The target is a DUF2845 domain-containing protein from an unclassified Pseudomonas.

Target sequence: MKTRLTLLGLPLLLLAGESFASLRCEKGIASEGDRMVEVQSKCGEPVSQNVIAYSKTRTGNRSVEVEVQEWVYGPRSGGMLYFLRFEGGILKRIESKRGS

Starting antibody Fv, with heavy (HC) and light (LC) chains each numbered sequentially: VH: DVQLQESGPGLVKPSQSLSLTCSVTGYSKTSGYSWNWIRQFPGNKLEWMGYITNNGITRYNPSLKNRVSITRDTSKNQFFLKLNSVTAEDTARYYCTRYNFSFDYWGQGTLVTVSA VL: DIVMTQSQKFMSTSVGDRVSITCKASQNIQQALAWYQQKPGQSPKLLIYSASNRYTGVPDRFTGSGSGTDFTLTINNMKSEDLADYFCQQSLYFPRTFGAGTKLELK

All structures and outcomes here are computed predictions, not measurements.

## Trial 1: LC S50H and R96E

The predicted outcome of LC S50H with LC R96E is a large loss of target engagement. In the starting design, LC S50 in CDR-L2 rests against target V37, and LC R96 in CDR-L3 grazes target E67. The variant cannot be placed reliably on the target. Histidine may crowd V37 and glutamate may repel E67, but the effects cannot be separated.

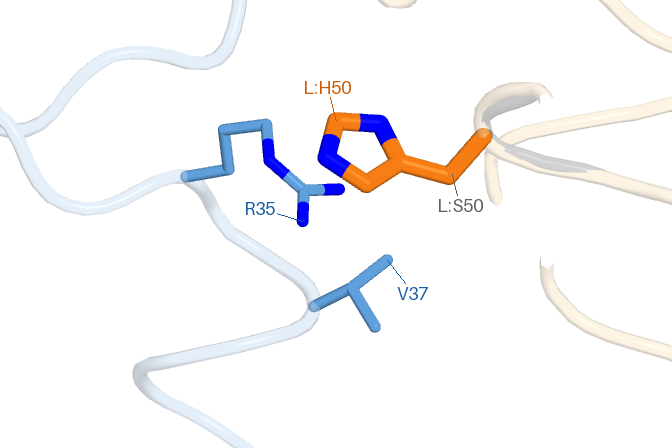
LC S50H laid onto the earlier pose near target R35 and V37, with the old side chain gray, the new one orange and target residues blue. Only one of the repeated predictions is pictured each time, with dashes for its possible hydrogen bonds; the text counts only contacts that most of the models share.

## Trial 2: HC S34H

If HC S34H is introduced, binding is expected to weaken sharply. This CDR-H1 serine has no consistent target contact, yet histidine leaves the binding arrangement uncertain. Lost contacts don't explain that, though the ring might be too bulky for the site.

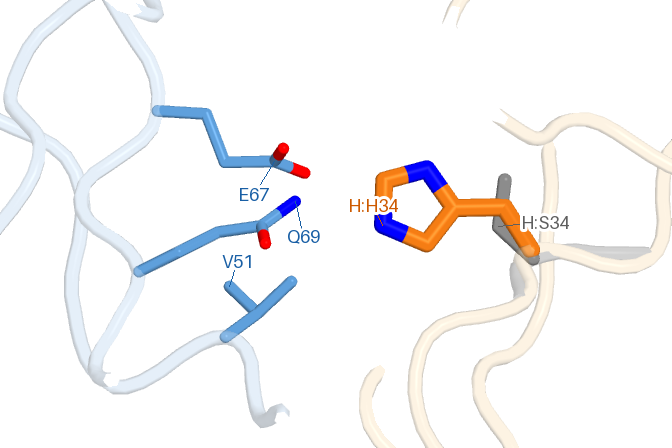
HC S34H with target V51, E67 and Q69.

## Trial 3: LC S50I

Predicted binding with LC S50I worsens greatly. The serine lies against V37 in the target's helix, whereas the isoleucine variant finds no dependable placement. A hydrophobic side chain beside valine sounds reasonable, but there may be room here only for something small.

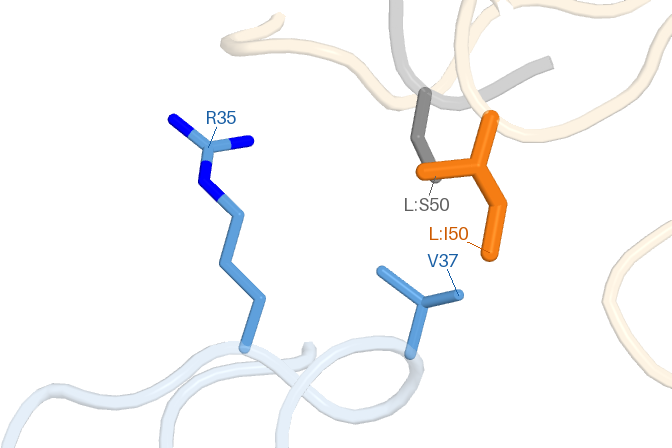
LC S50I with target R35 and V37.

## Trial 4: HC R59L

Of the starting design and the HC R59L variant, the better predicted binder is the variant. In CDR-H2, arginine lies against target Y54 and forms a salt bridge with target E65. Leucine keeps only the Y54 contact. Elsewhere, HC Y51 gains packing against target E67 and LC D1 gains a backbone hydrogen bond to target R62, while LC F94 leaves target Y54.

The salt bridge therefore looks dispensable, and the benefit may come from how the surrounding residues settle. This variant becomes the current lead.

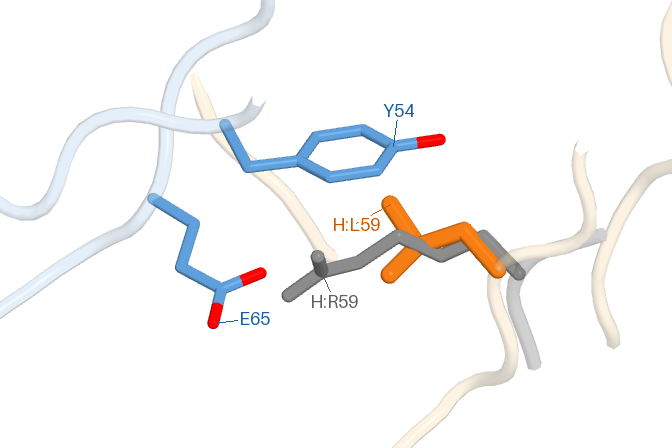
HC R59L with target Y54 and E65.

## Trial 5: HC S31L and LC F94S

The modelled result of HC S31L with LC F94S is a large loss against the current lead. HC S31 in CDR-H1 skims target S48, Q49 and N50, and leucine skims only Q49. LC F94 in CDR-L3 has a backbone hydrogen bond with target E65 and lies against E67, while serine merely brushes E65.

The binder shifts, gaining a salt bridge from LC R96 to target E67 but losing the one from HC K29 to target E45, along with hydrogen bonds to target Y54 and R62. Removing the ring may unseat the loop, though neither substitution is isolated.

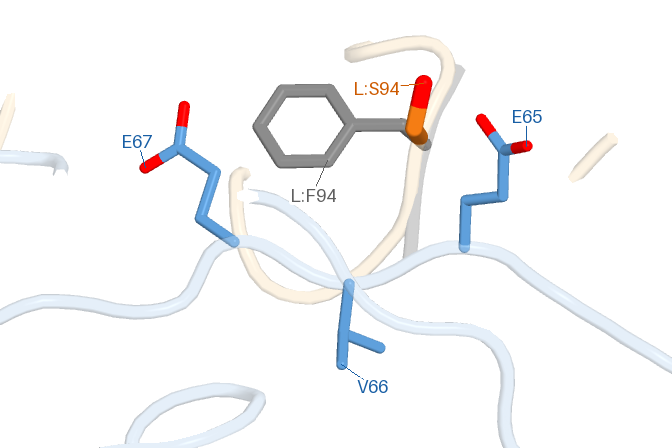
LC F94S with target E65, V66 and E67.

## Trial 6: HC F101L and LC Y93W

If HC F101L and LC Y93W go in together, binding is predicted to be much weaker. HC F101 in CDR-H3 nestles among target M36, V37, Q40 and W71, but leucine reaches only M36 and V37. In CDR-L3, tryptophan keeps the tyrosine's contacts with target V64 and V66 and adds T57.

New contacts also appear at target V37, Q49 and V51, without rescuing the design. Underfilling the phenylalanine's site is a plausible cause, but the tryptophan could contribute too.

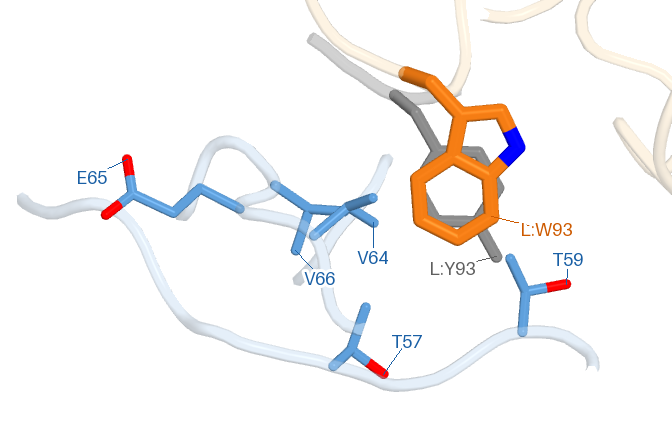
LC Y93W with target T57, T59, V64, E65 and V66.

## Trial 7: HC S34H

Computed binding with HC S34H, now on the lead carrying HC L59, worsens drastically. Again the serine has no stable target contact and the variant has no reliable placement. The repeat suggests a local problem with histidine, whether HC 59 is arginine or leucine.

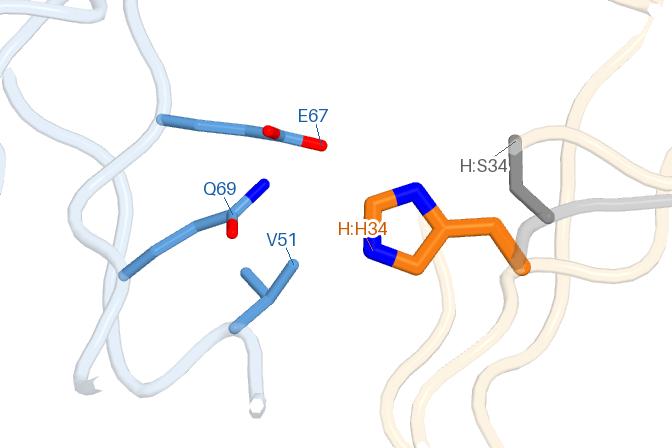
HC S34H beside target V51, E67 and Q69.

## Trial 8: HC G32N

Between the current lead and the HC G32N variant, the predictions strongly favor the lead. This CDR-H1 glycine makes a backbone-to-backbone hydrogen bond with Q49 on a target strand. With asparagine, no trustworthy complex emerges. Having no side chain may be what lets glycine approach the strand so closely.

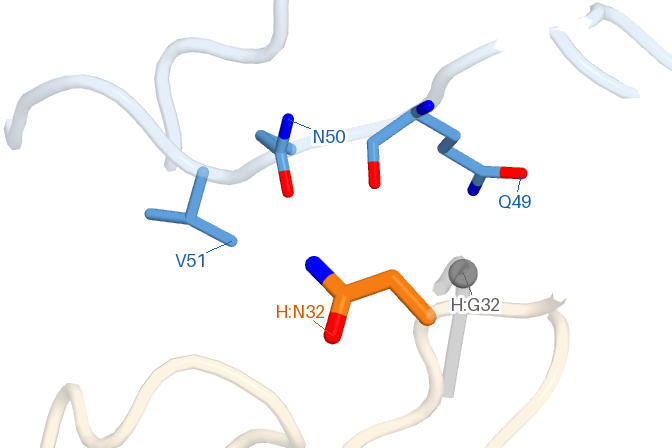
HC G32N laid onto the earlier pose near target Q49, N50 and V51.

## Trial 9: HC G32Q and T58I

The outcome of HC G32Q with HC T58I is a steep drop in predicted engagement. In the lead, HC G32 bonds to the backbone of target Q49, while HC T58 in CDR-H2 only grazes target Y54. The variant's position is uncertain. The glycine is the likelier suspect, but this pair cannot establish that.

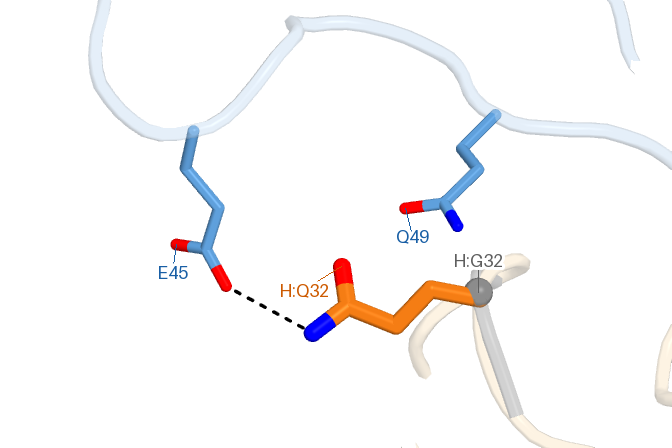
HC G32Q with target E45 and Q49.

## Trial 10: HC S31Y and LC Y93E

If HC S31Y and LC Y93E are introduced, modelled binding weakens severely. The serine lightly touches target S48 through N50, and LC Y93 covers target V64 and V66. The variant gives no dependable contacts to compare. Glutamate is a poor partner for valines, and the new tyrosine may crowd the strand, so either could be responsible.

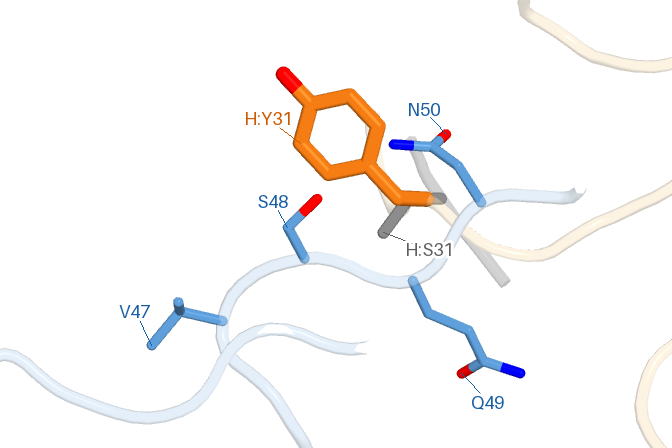
HC S31Y with target V47, S48, Q49 and N50.

## Trial 11: HC I57A and F101G

Expected binding with HC I57A and HC F101G falls far below that of the lead. HC I57 in CDR-H2 leans on target Y54, and HC F101 sits among target M36, V37, Q40 and W71. Both substitutions strip away nonpolar surface, which probably explains why the variant cannot be positioned with confidence. Their separate costs are unknown.

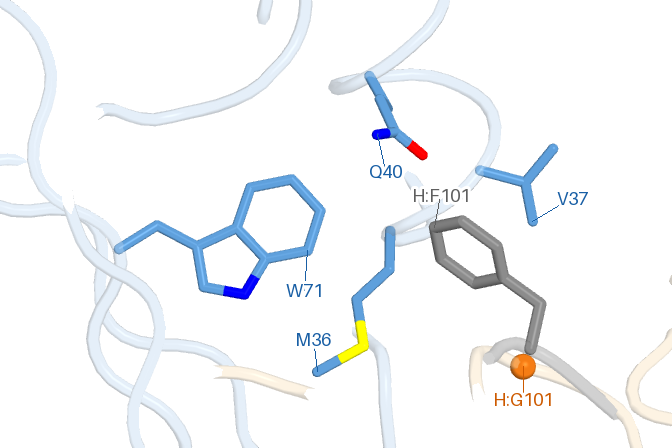
HC F101G laid onto the earlier pose near target M36, V37, Q40 and W71.

## Trial 12: HC K29P

Of the current lead and the HC K29P variant, the better predicted binder is the lead. The CDR-H1 lysine forms a salt bridge with target E45, whereas proline makes no lasting contact. The backbone bond between HC G32 and target Q49 also disappears, so proline may both remove a useful charge and reshape the loop.

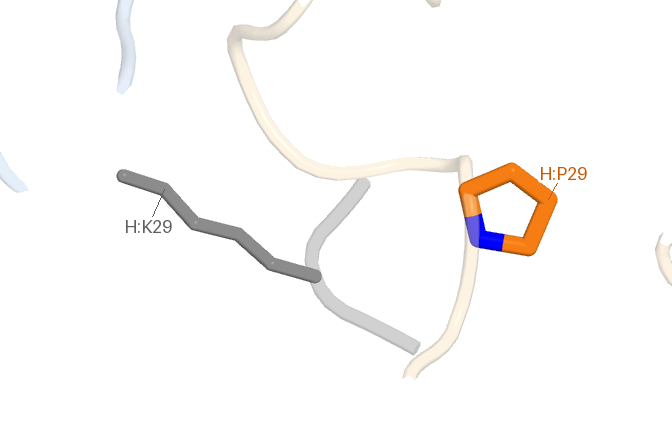
HC K29P, with the old binder laid onto the new pose and no target residue close enough to draw.

## Trial 13: HC G32Q

The computed effect of HC G32Q alone is a large loss of engagement. Glutamine rests against target Q49, but the glycine's backbone bond to that residue is gone, as is the bond from LC D1 to target R62. This substitution is thus damaging without HC T58I. Side-chain contact seems a poor replacement for backbone pairing here.

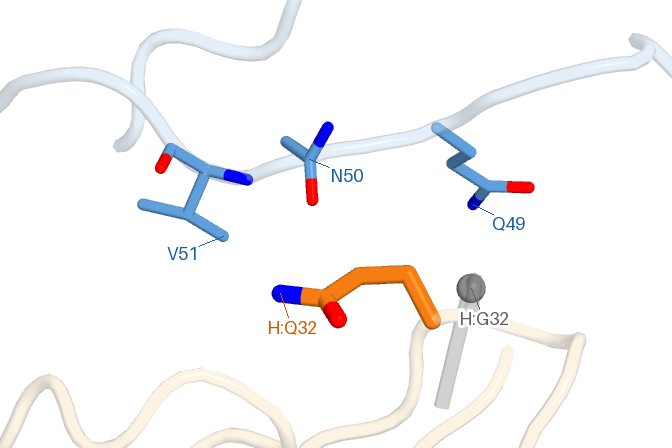
HC G32Q with target Q49, N50 and V51.

## Trial 14: HC G32S

If HC G32S is introduced, binding is predicted to weaken. Serine sits against target Q49 and N50, yet the backbone bond with Q49 is again lost, along with the bond from LC D1 to target R62. The penalty is smaller than with asparagine or glutamine, consistent with a site where even a small side chain interferes and larger ones cost more.

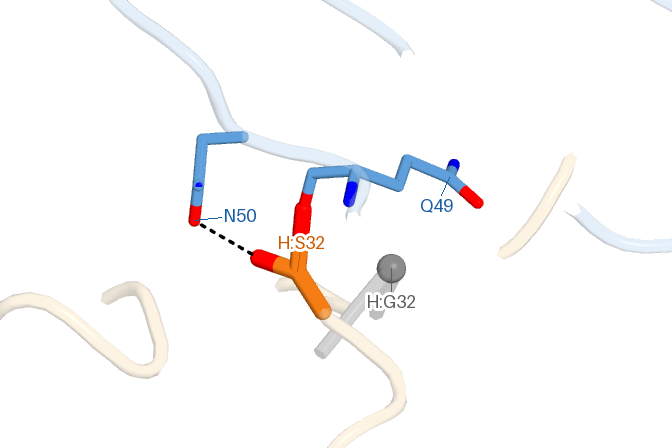
HC G32S with target Q49 and N50.

## Trial 15: LC Q27Y

Predicted binding with LC Q27Y improves. Both side chains at this CDR-L1 position contact target T59, and with tyrosine the framework residue LC I2 meets T59 too. The ring may offer a broader, more rigid surface that helps this edge of the interface close up. The current lead now carries HC R59L and LC Q27Y.

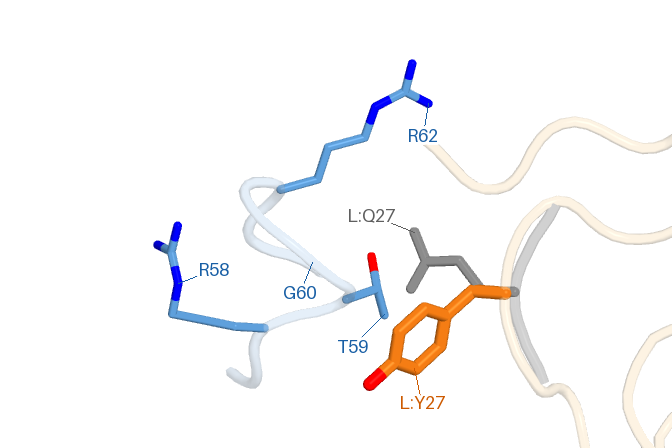
LC Q27Y with target R58, T59, G60 and R62.

## Trial 16: LC Y93S

Between the current lead and the LC Y93S variant, the lead is by far the better modelled binder. Tyrosine now spans target T57, T59, V64 and V66, while serine reaches only V64. LC Y27 picks up target R62, but packing is lost between HC Y51 and target E67, LC I2 and target T59, and LC L92 and target G88. The ring at LC 93 appears to support its neighbors as well as cover the valines.

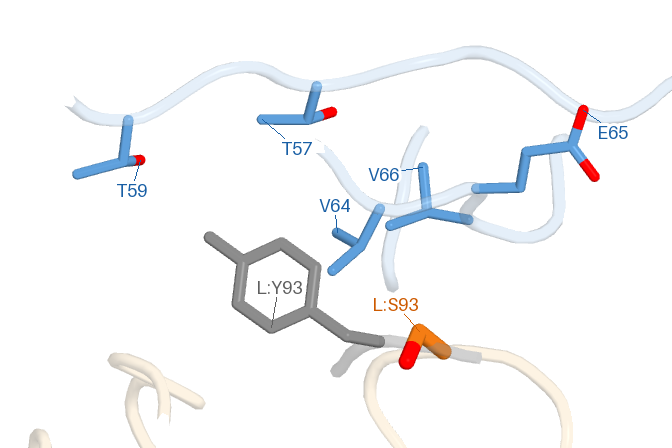
LC Y93S with target T57, T59, V64, E65 and V66.

## Trial 17: HC I57M and L59K

The predicted outcome of HC I57M with HC L59K is improved engagement. Methionine keeps the isoleucine's contact with target Y54 and also reaches V51. Lysine stays against Y54, as leucine does, and restores the salt bridge with target E65. New hydrogen bonds link HC N55 to the target V51 backbone, the HC T58 backbone to target Y54, and HC N100 to target Q49, although HC Y51 loses its packing against target E67.

Flexible, unbranched side chains may let CDR-H2 fit more closely, but neither substitution can take sole credit. Both are carried into the current lead.

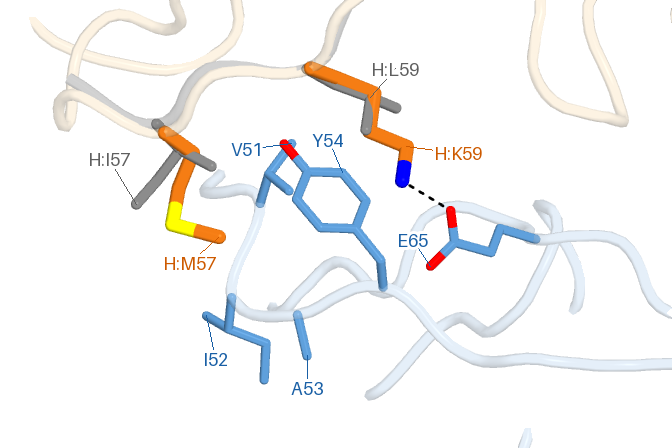
HC I57M and HC L59K with target V51, I52, A53, Y54 and E65.

## Trial 18: HC N55D and LC Y93W

If HC N55D and LC Y93W are added, binding is expected to weaken greatly. HC N55 in CDR-H2 lies against target N50 and hydrogen-bonds to the V51 backbone. Aspartate, which lacks the amide donor, only brushes N50, and the bond from HC T58 to target Y54 goes too. Tryptophan touches the same target residues as tyrosine, and new packing appears elsewhere at target I52 and V37.

The lost hydrogen bonds could explain the result. However, LC Y93W also accompanies the large loss in trial 6 and is never tested alone.

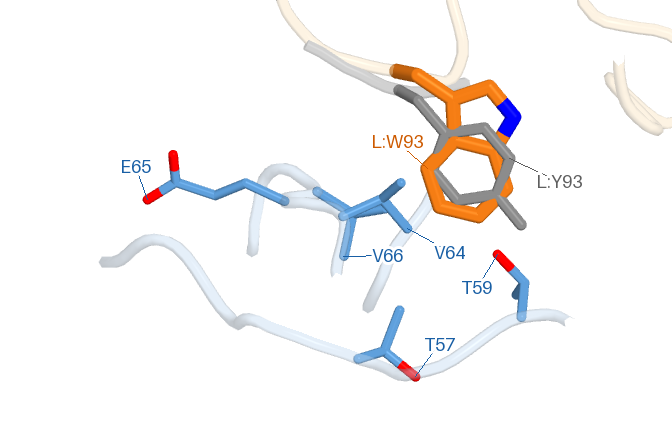
LC Y93W beside target T57, T59, V64, E65 and V66.

## What the predictions favor

The best design comes from trial 17 and is predicted to bind far better than the start. Its net substitutions are HC I57M, HC R59K and LC Q27Y, and its interface is modelled with confidence.

Final sequence: VH: DVQLQESGPGLVKPSQSLSLTCSVTGYSKTSGYSWNWIRQFPGNKLEWMGYITNNGMTKYNPSLKNRVSITRDTSKNQFFLKLNSVTAEDTARYYCTRYNFSFDYWGQGTLVTVSA VL: DIVMTQSQKFMSTSVGDRVSITCKASYNIQQALAWYQQKPGQSPKLLIYSASNRYTGVPDRFTGSGSGTDFTLTINNMKSEDLADYFCQQSLYFPRTFGAGTKLELK

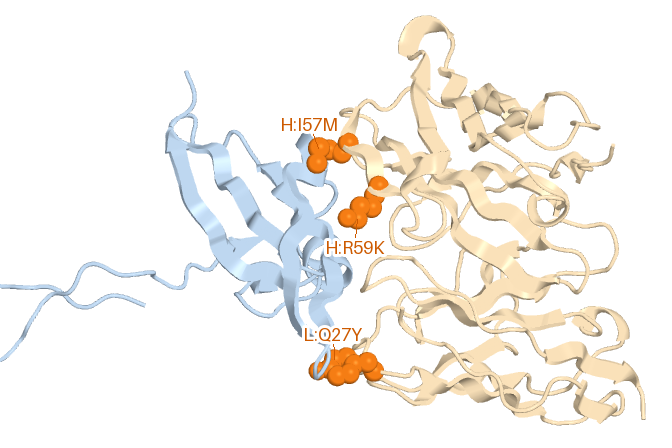
The whole final complex, with the target pale blue, the binder pale orange and side chains that differ from the start as orange spheres.

Along the target strand from Q49 to Y54, the predictions favor hydrogen bonds to the backbone. Glycine at HC 32 beats every replacement tried, and asparagine at HC 55 probably helps as a donor. Long, flexible side chains at HC 57 and HC 59 suit target V51 and Y54, with methionine and lysine the best pair tried. Positive charges at HC 29, HC 59 and LC 96 meet target E45, E65 and E67, respectively, although trial 4 shows that a salt bridge is not automatically an advantage.

Aromatic rings appear to carry much of the rest: HC F101 against the target helix and W71, LC Y93 over target V64 and V66, LC F94 along target E65 to E67, and LC Y27 on target T59. The evidence is cleanest for the tyrosines, whose positions are tested by single substitutions.

The predictions argue against adding a side chain at HC 32, histidine at HC 34, bulk at LC 50, proline at HC 29 and shrinking the aromatics. On the weaker evidence of paired substitutions, they also disfavor tryptophan at LC 93 and acidic residues at HC 55, LC 93 and LC 96.